The starting design was a 124-residue nanobody that sat against a mostly helical face of an orphan protein from Shewanella.

Target sequence: MMKNDINTVLIPKLISTAHKLRLGQEADGSSDFGECIVLITTILPELQNTKAMMTLFRHMLATQERHDWLALADCLEYELPLQLQQQATDQI

Starting nanobody: QVQLVETGGGLVQPGGSLRLSCTASGFTLEDDLMNWVRQAPGKGLEWLSLIAGKGGWISYADSVKGRFTISRDNAKNTLYLQMNSLQPDDTAVYFCARISLSEDDLSPPENAHWGQGTQVTVSS

Modelled complex:
């Protein structure tokens, strides 16, 4: 199940995406973000207490739409991994 | 109840084209993050494209950029994937997938949905 890959696949990909955005590599970063989206989509129905994470997700979409790449990178590198790590250690 | 149904798959020769459709019920496509994803035989899921938000933000994976085009028709509540220049390694089951962007507190499983998929086979 993809949930077991949160720490080994998803979070590293989120961090890599954030680093590409900080370096001005927006096209590559957007592609990597899409790959993160599919992983999130596969595990999201299995998670609990997702309200804060979905609020963050809506915020990240807004930052992408206004091209606030630094704000998006902060969400991907710090905010979203914290939410996902909580889910990886607690499967209730 | 939310449902996603993919249609339009089939057998096509290399270099050919197909248009896939994903018809949604139980929600309005405009407000949600919609994806096309594929799974080739014996492989994991591969993200292809997304369209999200009222502004219609669109992104593509490098592997399909320039060949595939995502679009939506809000009047028909339908998501499309136009696929051109198909090659044998595009053979896969193609899925549409949804993440709800609702501000309401949606619990699993209502916050994400997958269709059942449509088979695309590219072979001479």

Residues are numbered sequentially along each chain, not by an antibody scheme. Nothing was tested at the bench: all structures and effects on binding were computed.

The nanobody's CDR3 covered a largely nonpolar patch formed by target T41, L44, P45, F57 and L61, and also reached target R58. CDR1 rested on target I37, and CDR2 lay near target L61 and Q64. The framework took part too, with binder V37, L45 and W47 gathered around target V38, and binder W114 against target T41 and T42. This design was the first lead, and each candidate was built from the current lead and compared with it.

## Candidate 1: N111M/A112K

The predicted change in binding for N111M/A112K was a large decrease. In CDR3, N111 had leaned on target L44 and hydrogen-bonded to target T50, while A112 nestled against target T41, L44 and P45. The variant could not be placed reliably. A long, charged lysine probably fitted poorly in the alanine's space, but either swap could have been responsible.

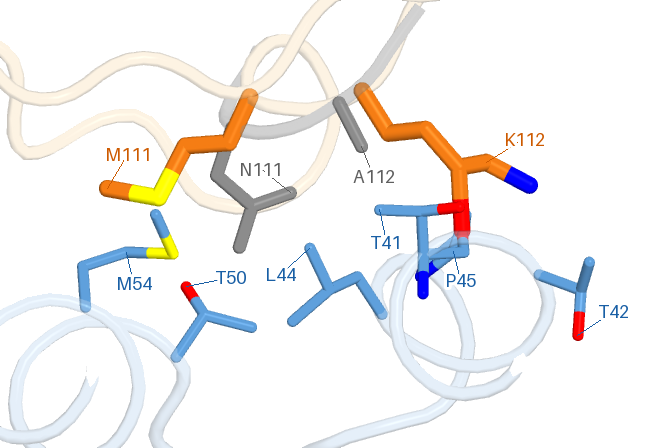
N111M/A112K, with old side chains in gray, new ones in orange, and target residues including T41, L44, P45 and T50 in blue. The close-ups each come from a single predicted structure, whose polar contacts are dashed; a bond that most other predictions lack is treated as absent in the text.

## Candidate 2: L106K

Checked in silico, L106K looked like a wash. This CDR3 leucine had only grazed target T50, and the lysine made no lasting contact. A position so loosely engaged could apparently take either a nonpolar or a charged side chain. The swap was not kept.

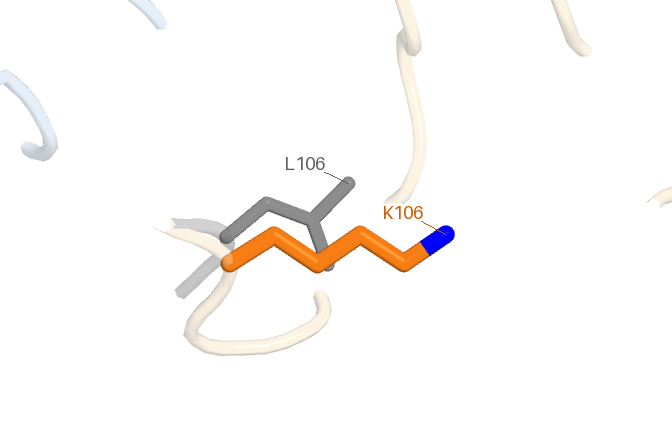
L106K in CDR3, with no target residue near enough to draw.

## Candidate 3: N111F

For binding to the target, N111F was predicted to be strongly detrimental. Phenylalanine could not supply the asparagine's hydrogen bond to target T50, and its rigid ring may have sat awkwardly beside target L44. No dependable binding pose emerged to confirm either explanation.

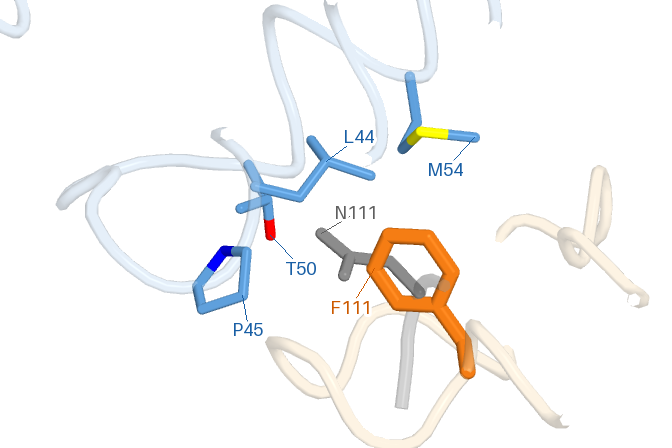
N111F beside target L44, P45, T50 and M54.

## Candidate 4: L101Q/A112M

Modelled binding fell steeply with L101Q/A112M. In CDR3, L101 had lain against target F57, R58 and L61, a mostly greasy setting for a polar glutamine. Methionine, meanwhile, needed much more room than alanine beside target T41, L44 and P45. The nanobody's placement became uncertain, and the effects of the two swaps could not be separated.

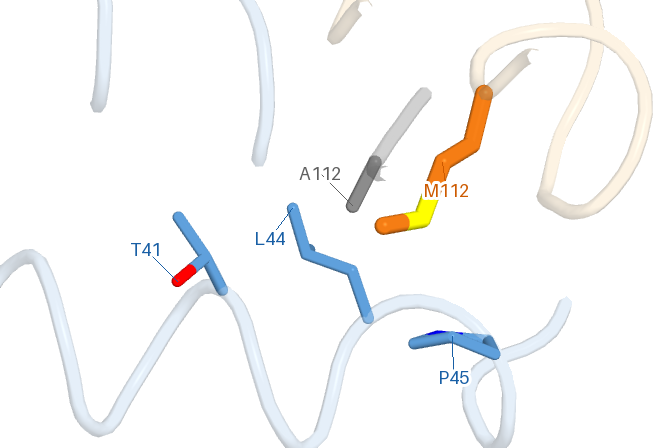
The A112M swap of this pair, with target T41, L44 and P45.

## Candidate 5: L50E

In the calculations, L50E looked like a major downgrade. L50 in CDR2 had only brushed target G34 and I37, yet the variant had no convincing pose. Losing such light contact hardly explained the result. More plausibly, glutamate put a charge where the interface would shield it from water without offering a partner.

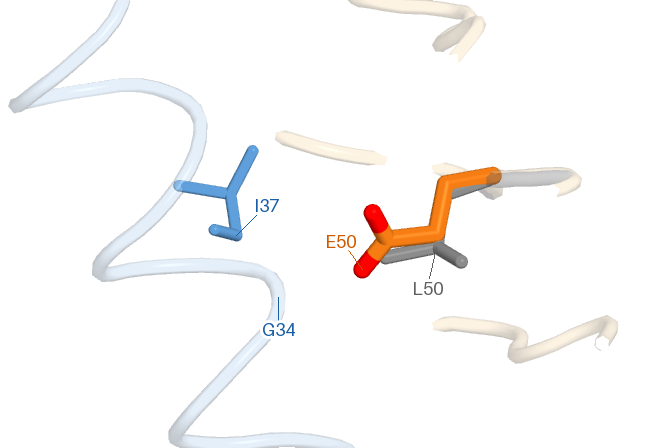
L50E laid onto the earlier design's pose, near target G34 and I37.

## Candidate 6: I99L

I99L was predicted to be detrimental to binding. The CDR3 isoleucine had touched target T41 and F57, whereas leucine kept F57 but traded T41 for target M54. Elsewhere, binder L45 left target V38, binder L101 left target R58, and binder N111 lost its hydrogen bond to target T50. Simply moving a side chain's branch point seemed enough to loosen the wider fit.

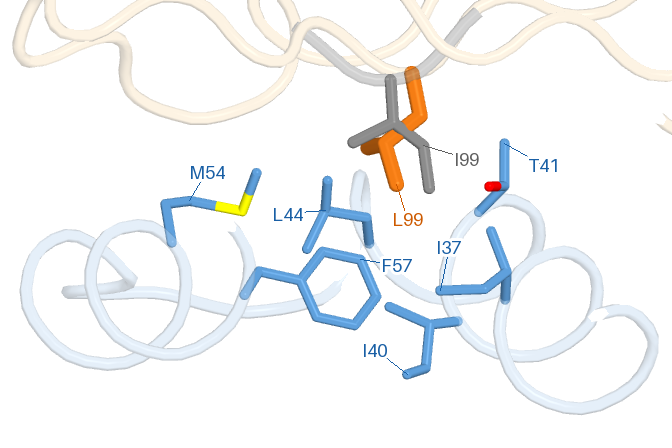
I99L among target I37, I40, T41, L44, M54 and F57.

## Candidate 7: A112V

The computed effect of A112V on binding was a sharp decrease. Valine added just two methyl groups where alanine had fitted against target T41, L44 and P45, but the complex no longer had a trustworthy arrangement. Since both residues are nonpolar, crowding was the likeliest cause, and it may also have affected the earlier pairs that enlarged this position.

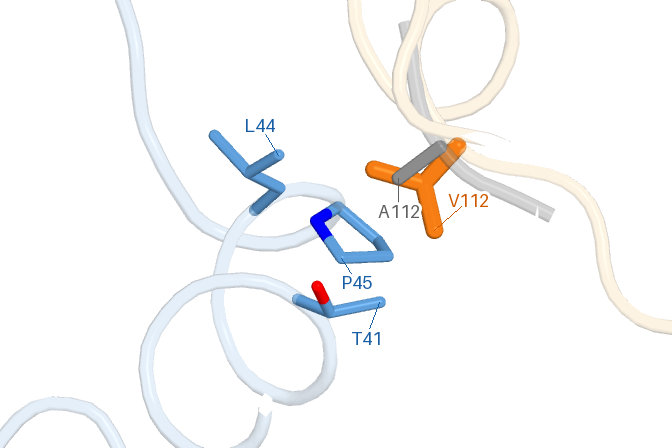
A112V facing target T41, L44 and P45.

## Candidate 8: N111W

Assessed computationally, N111W looked like a downgrade. It removed the asparagine that had engaged target L44 and T50, and left the nanobody without a reliable placement. Tryptophan fared less badly than the smaller phenylalanine, so bulk alone could not explain this position, although neither ring appeared to suit it.

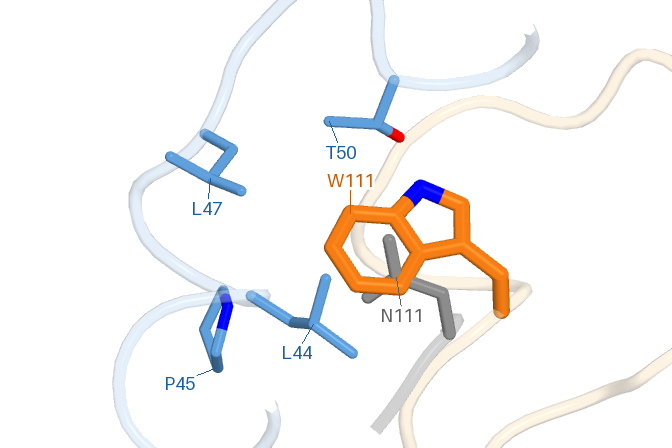
N111W next to target L44, P45, L47 and T50.

## Candidate 9: S102R

For predicted binding, S102R was neutral. S102 in CDR3 had made a backbone hydrogen bond to target R58. Arginine held no consistent contact, and binder I99 also lost touch with target F57. The contacts did not explain why these losses cost so little, and the swap was set aside.

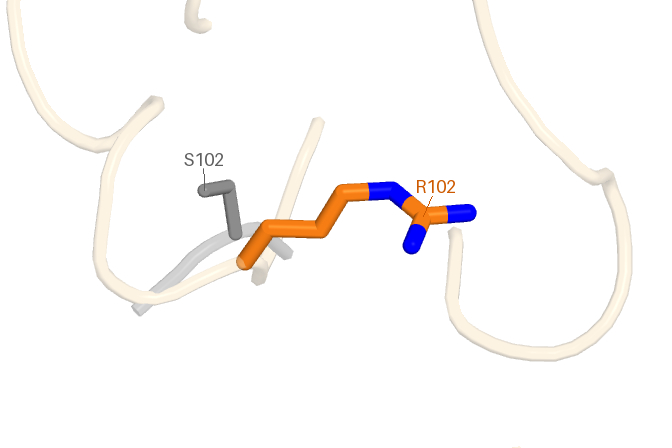
S102R in CDR3, with no target residue within drawing range.

## Candidate 10: L101I

Computed binding showed essentially no change with L101I. Leucine had rested on target F57, R58 and L61, while isoleucine kept L61 and made a backbone hydrogen bond to R58. That bond, together with the preserved nonpolar character, may have offset the lost packing. The starting design remained the current lead.

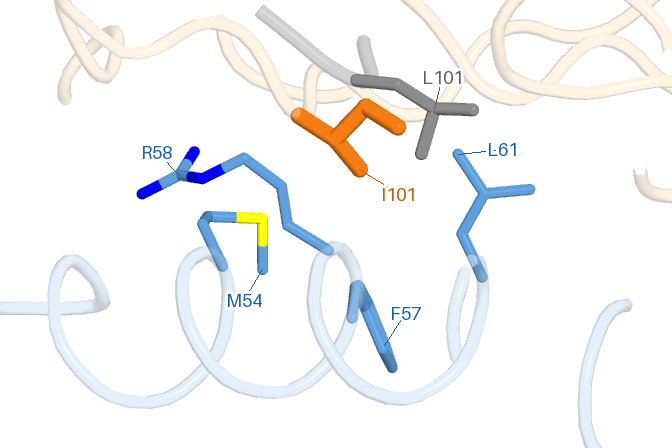
L101I with target M54, F57, R58 and L61.

## Candidate 11: P108G

Checked in silico, P108G looked like an upgrade. The CDR3 proline had pressed on target P45, whereas glycine only skimmed target L44, P45 and L47. Direct contact therefore did not account for the gain. Replacing proline's constrained backbone with a flexible one may have let the loop settle more comfortably. This candidate became the current lead.

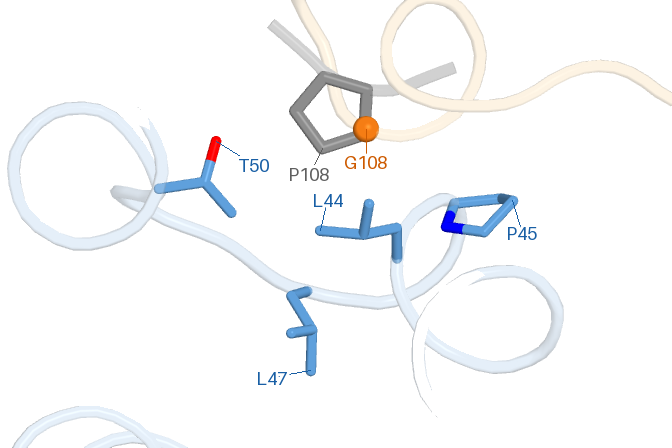
P108G near target L44, P45, L47 and T50.

## Candidate 12: A52F

For binding to the target, A52F was predicted to be beneficial. In the current lead, A52 of CDR2 had no persistent contact, although it had touched target L61 at the start. Phenylalanine reached target L61 and E65, plausibly filling spare room, while binder W57 gave up its own contact with L61. The swap was carried forward alongside P108G.

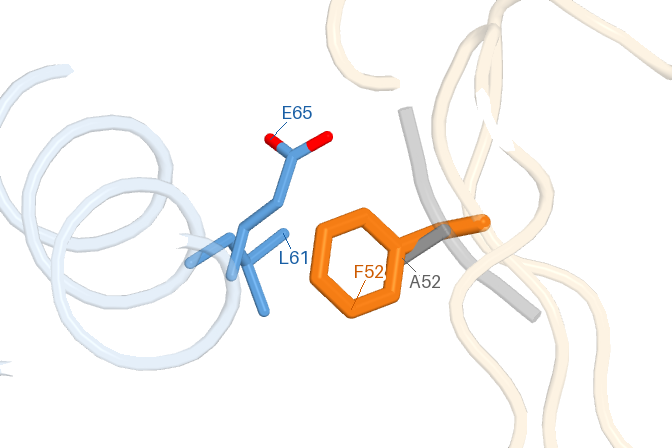
A52F beside target L61 and E65.

## Candidate 13: G108D

The predicted change in binding for G108D was a steep drop. Glycine had lain lightly against target L44, P45, L47 and T50, and with aspartate no credible pose was found. A carboxylate may have been unwelcome by this mostly nonpolar patch, or the loop may have missed glycine's freedom. Glycine stayed.

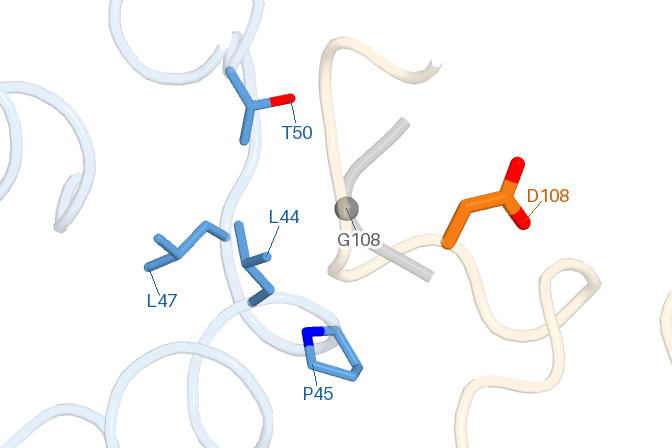
G108D laid onto the earlier design's pose, with target L44, P45, L47 and T50.

## Candidate 14: F52V/N111L

As modelled, F52V/N111L looked like an upgrade. Leucine gave up the asparagine's hydrogen bond but fitted against target L44, T50 and M54, suggesting that this site accepted an aliphatic shape more readily than a ring. Valine lost the phenylalanine's contact with target E65 and only grazed target L61, but binder W57 now reached both. Binder L45 also settled against target V38.

Neither swap was tried alone, so the credit belonged to the pair. Both entered the current lead, which retained G108.

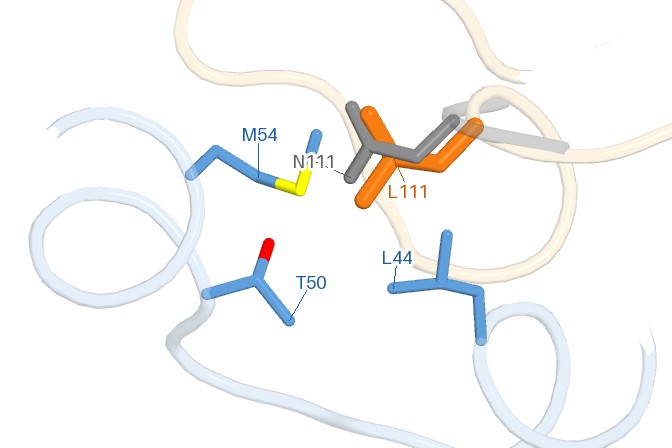
The N111L swap of this pair, with target L44, T50 and M54.

## Candidate 15: W57Y

W57Y was computed to be beneficial for binding. The CDR2 tryptophan had spanned target L61, Q64 and E65, and tyrosine kept Q64 and E65. A smaller ring bearing a hydroxyl may have suited these polar neighbours better, though no new contact explained the gain. Y57 joined the current lead.

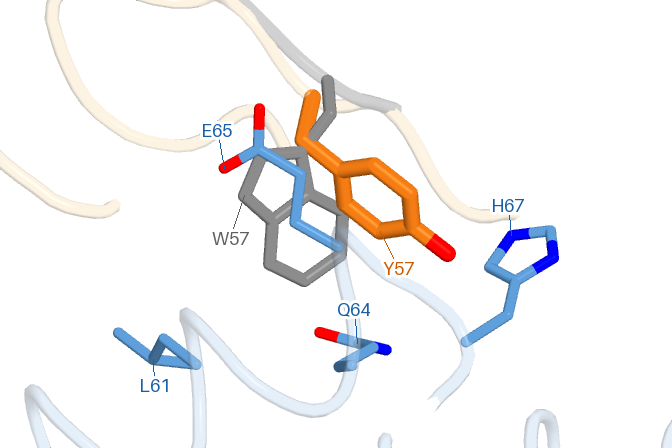
W57Y alongside target L61, Q64, E65 and H67.

## Candidate 16: L33S

Predicted binding decreased greatly with L33S. The CDR1 leucine had bridged target I37, F57 and L61, but serine kept only L61, and the nanobody shifted. Binder I99, L101 and D105 parted from target L44, F57 and K51, respectively. New contacts, including hydrogen bonds from the binder's G55 backbone to target E65 and from binder Y57 to target S30, did not compensate. The leucine appeared to be a hydrophobic anchor, and it was retained.

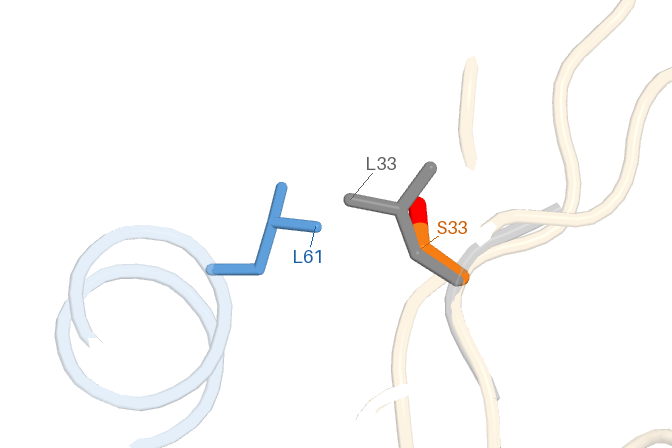
L33S near target L61, with the old binder laid onto the new pose.

## Candidate 17: A112Q

Evaluated in silico, A112Q looked like a severe downgrade. Glutamine exchanged the alanine's snug fit against target T41, L44 and P45 for a hydrogen bond to the T41 backbone, and the pose moved. CDR2 gained contacts with target S30, I37 and L61, but binder L33 lost target I37 and L61, and binder V37 lost target V38. The longer side chain probably levered the nanobody out of position. Alanine was kept.

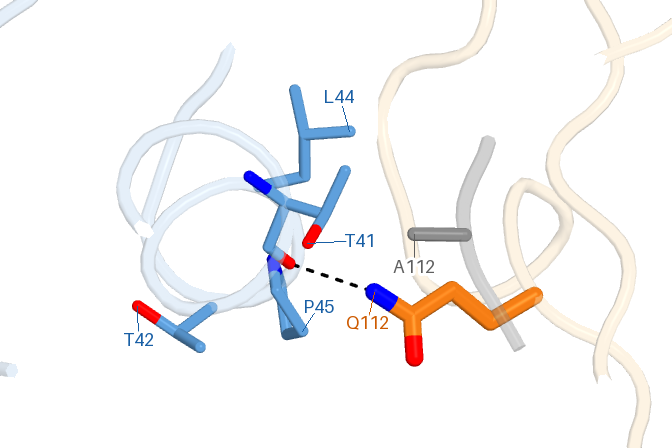
A112Q with target T41, T42, L44 and P45.

## The final lead

The best design overall was candidate 15, which carried A52V/W57Y/P108G/N111L relative to the start. It was predicted to bind far better than the starting nanobody, and its interface was modelled with confidence.

Final nanobody: QVQLVETGGGLVQPGGSLRLSCTASGFTLEDDLMNWVRQAPGKGLEWLSLIVGKGGYISYADSVKGRFTISRDNAKNTLYLQMNSLQPDDTAVYFCARISLSEDDLSGPELAHWGQGTQVTVSS

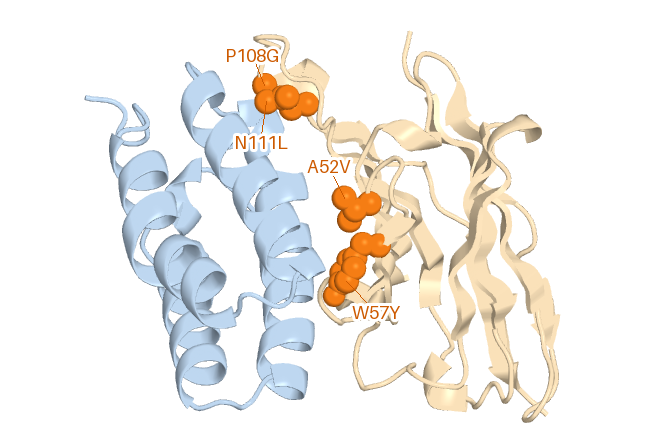
The whole final complex, with the target in pale blue, the nanobody in pale orange, and side chains that differ from the start as orange spheres.

## What the target wanted from a binder

The predictions favored a closely fitted aliphatic core, with binder L33, I99, L101 and L111 covering target I37, L44, M54, F57 and L61. Shape mattered as well as greasiness: binder position 99 preferred isoleucine to leucine, while 101 accepted either. Beside this core, binder 112 did best as a small alanine against target T41, L44 and P45, and 108 did best as glycine. The framework contacts, from binder V37, L45 and W47 to target V38 and from binder W114 to target T41 and T42, were present in both the starting and final designs, though those positions were never varied.

In CDR2, the predictions favored tyrosine over tryptophan at 57, facing target Q64 and E65. Binder 52 did well with a nonpolar residue larger than alanine, although valine there and leucine at 111 were supported only as a pair. Binder 102 and 106 each tolerated a positively charged residue without benefit.

The binder changes to avoid, by these predictions, were enlarging 112, placing an aromatic ring at 111, introducing an acid at 50 or 108, and cutting the leucine at 33 down to a small polar residue. New hydrogen bonds did not rescue candidates that had disturbed the nonpolar core enough to shift the pose.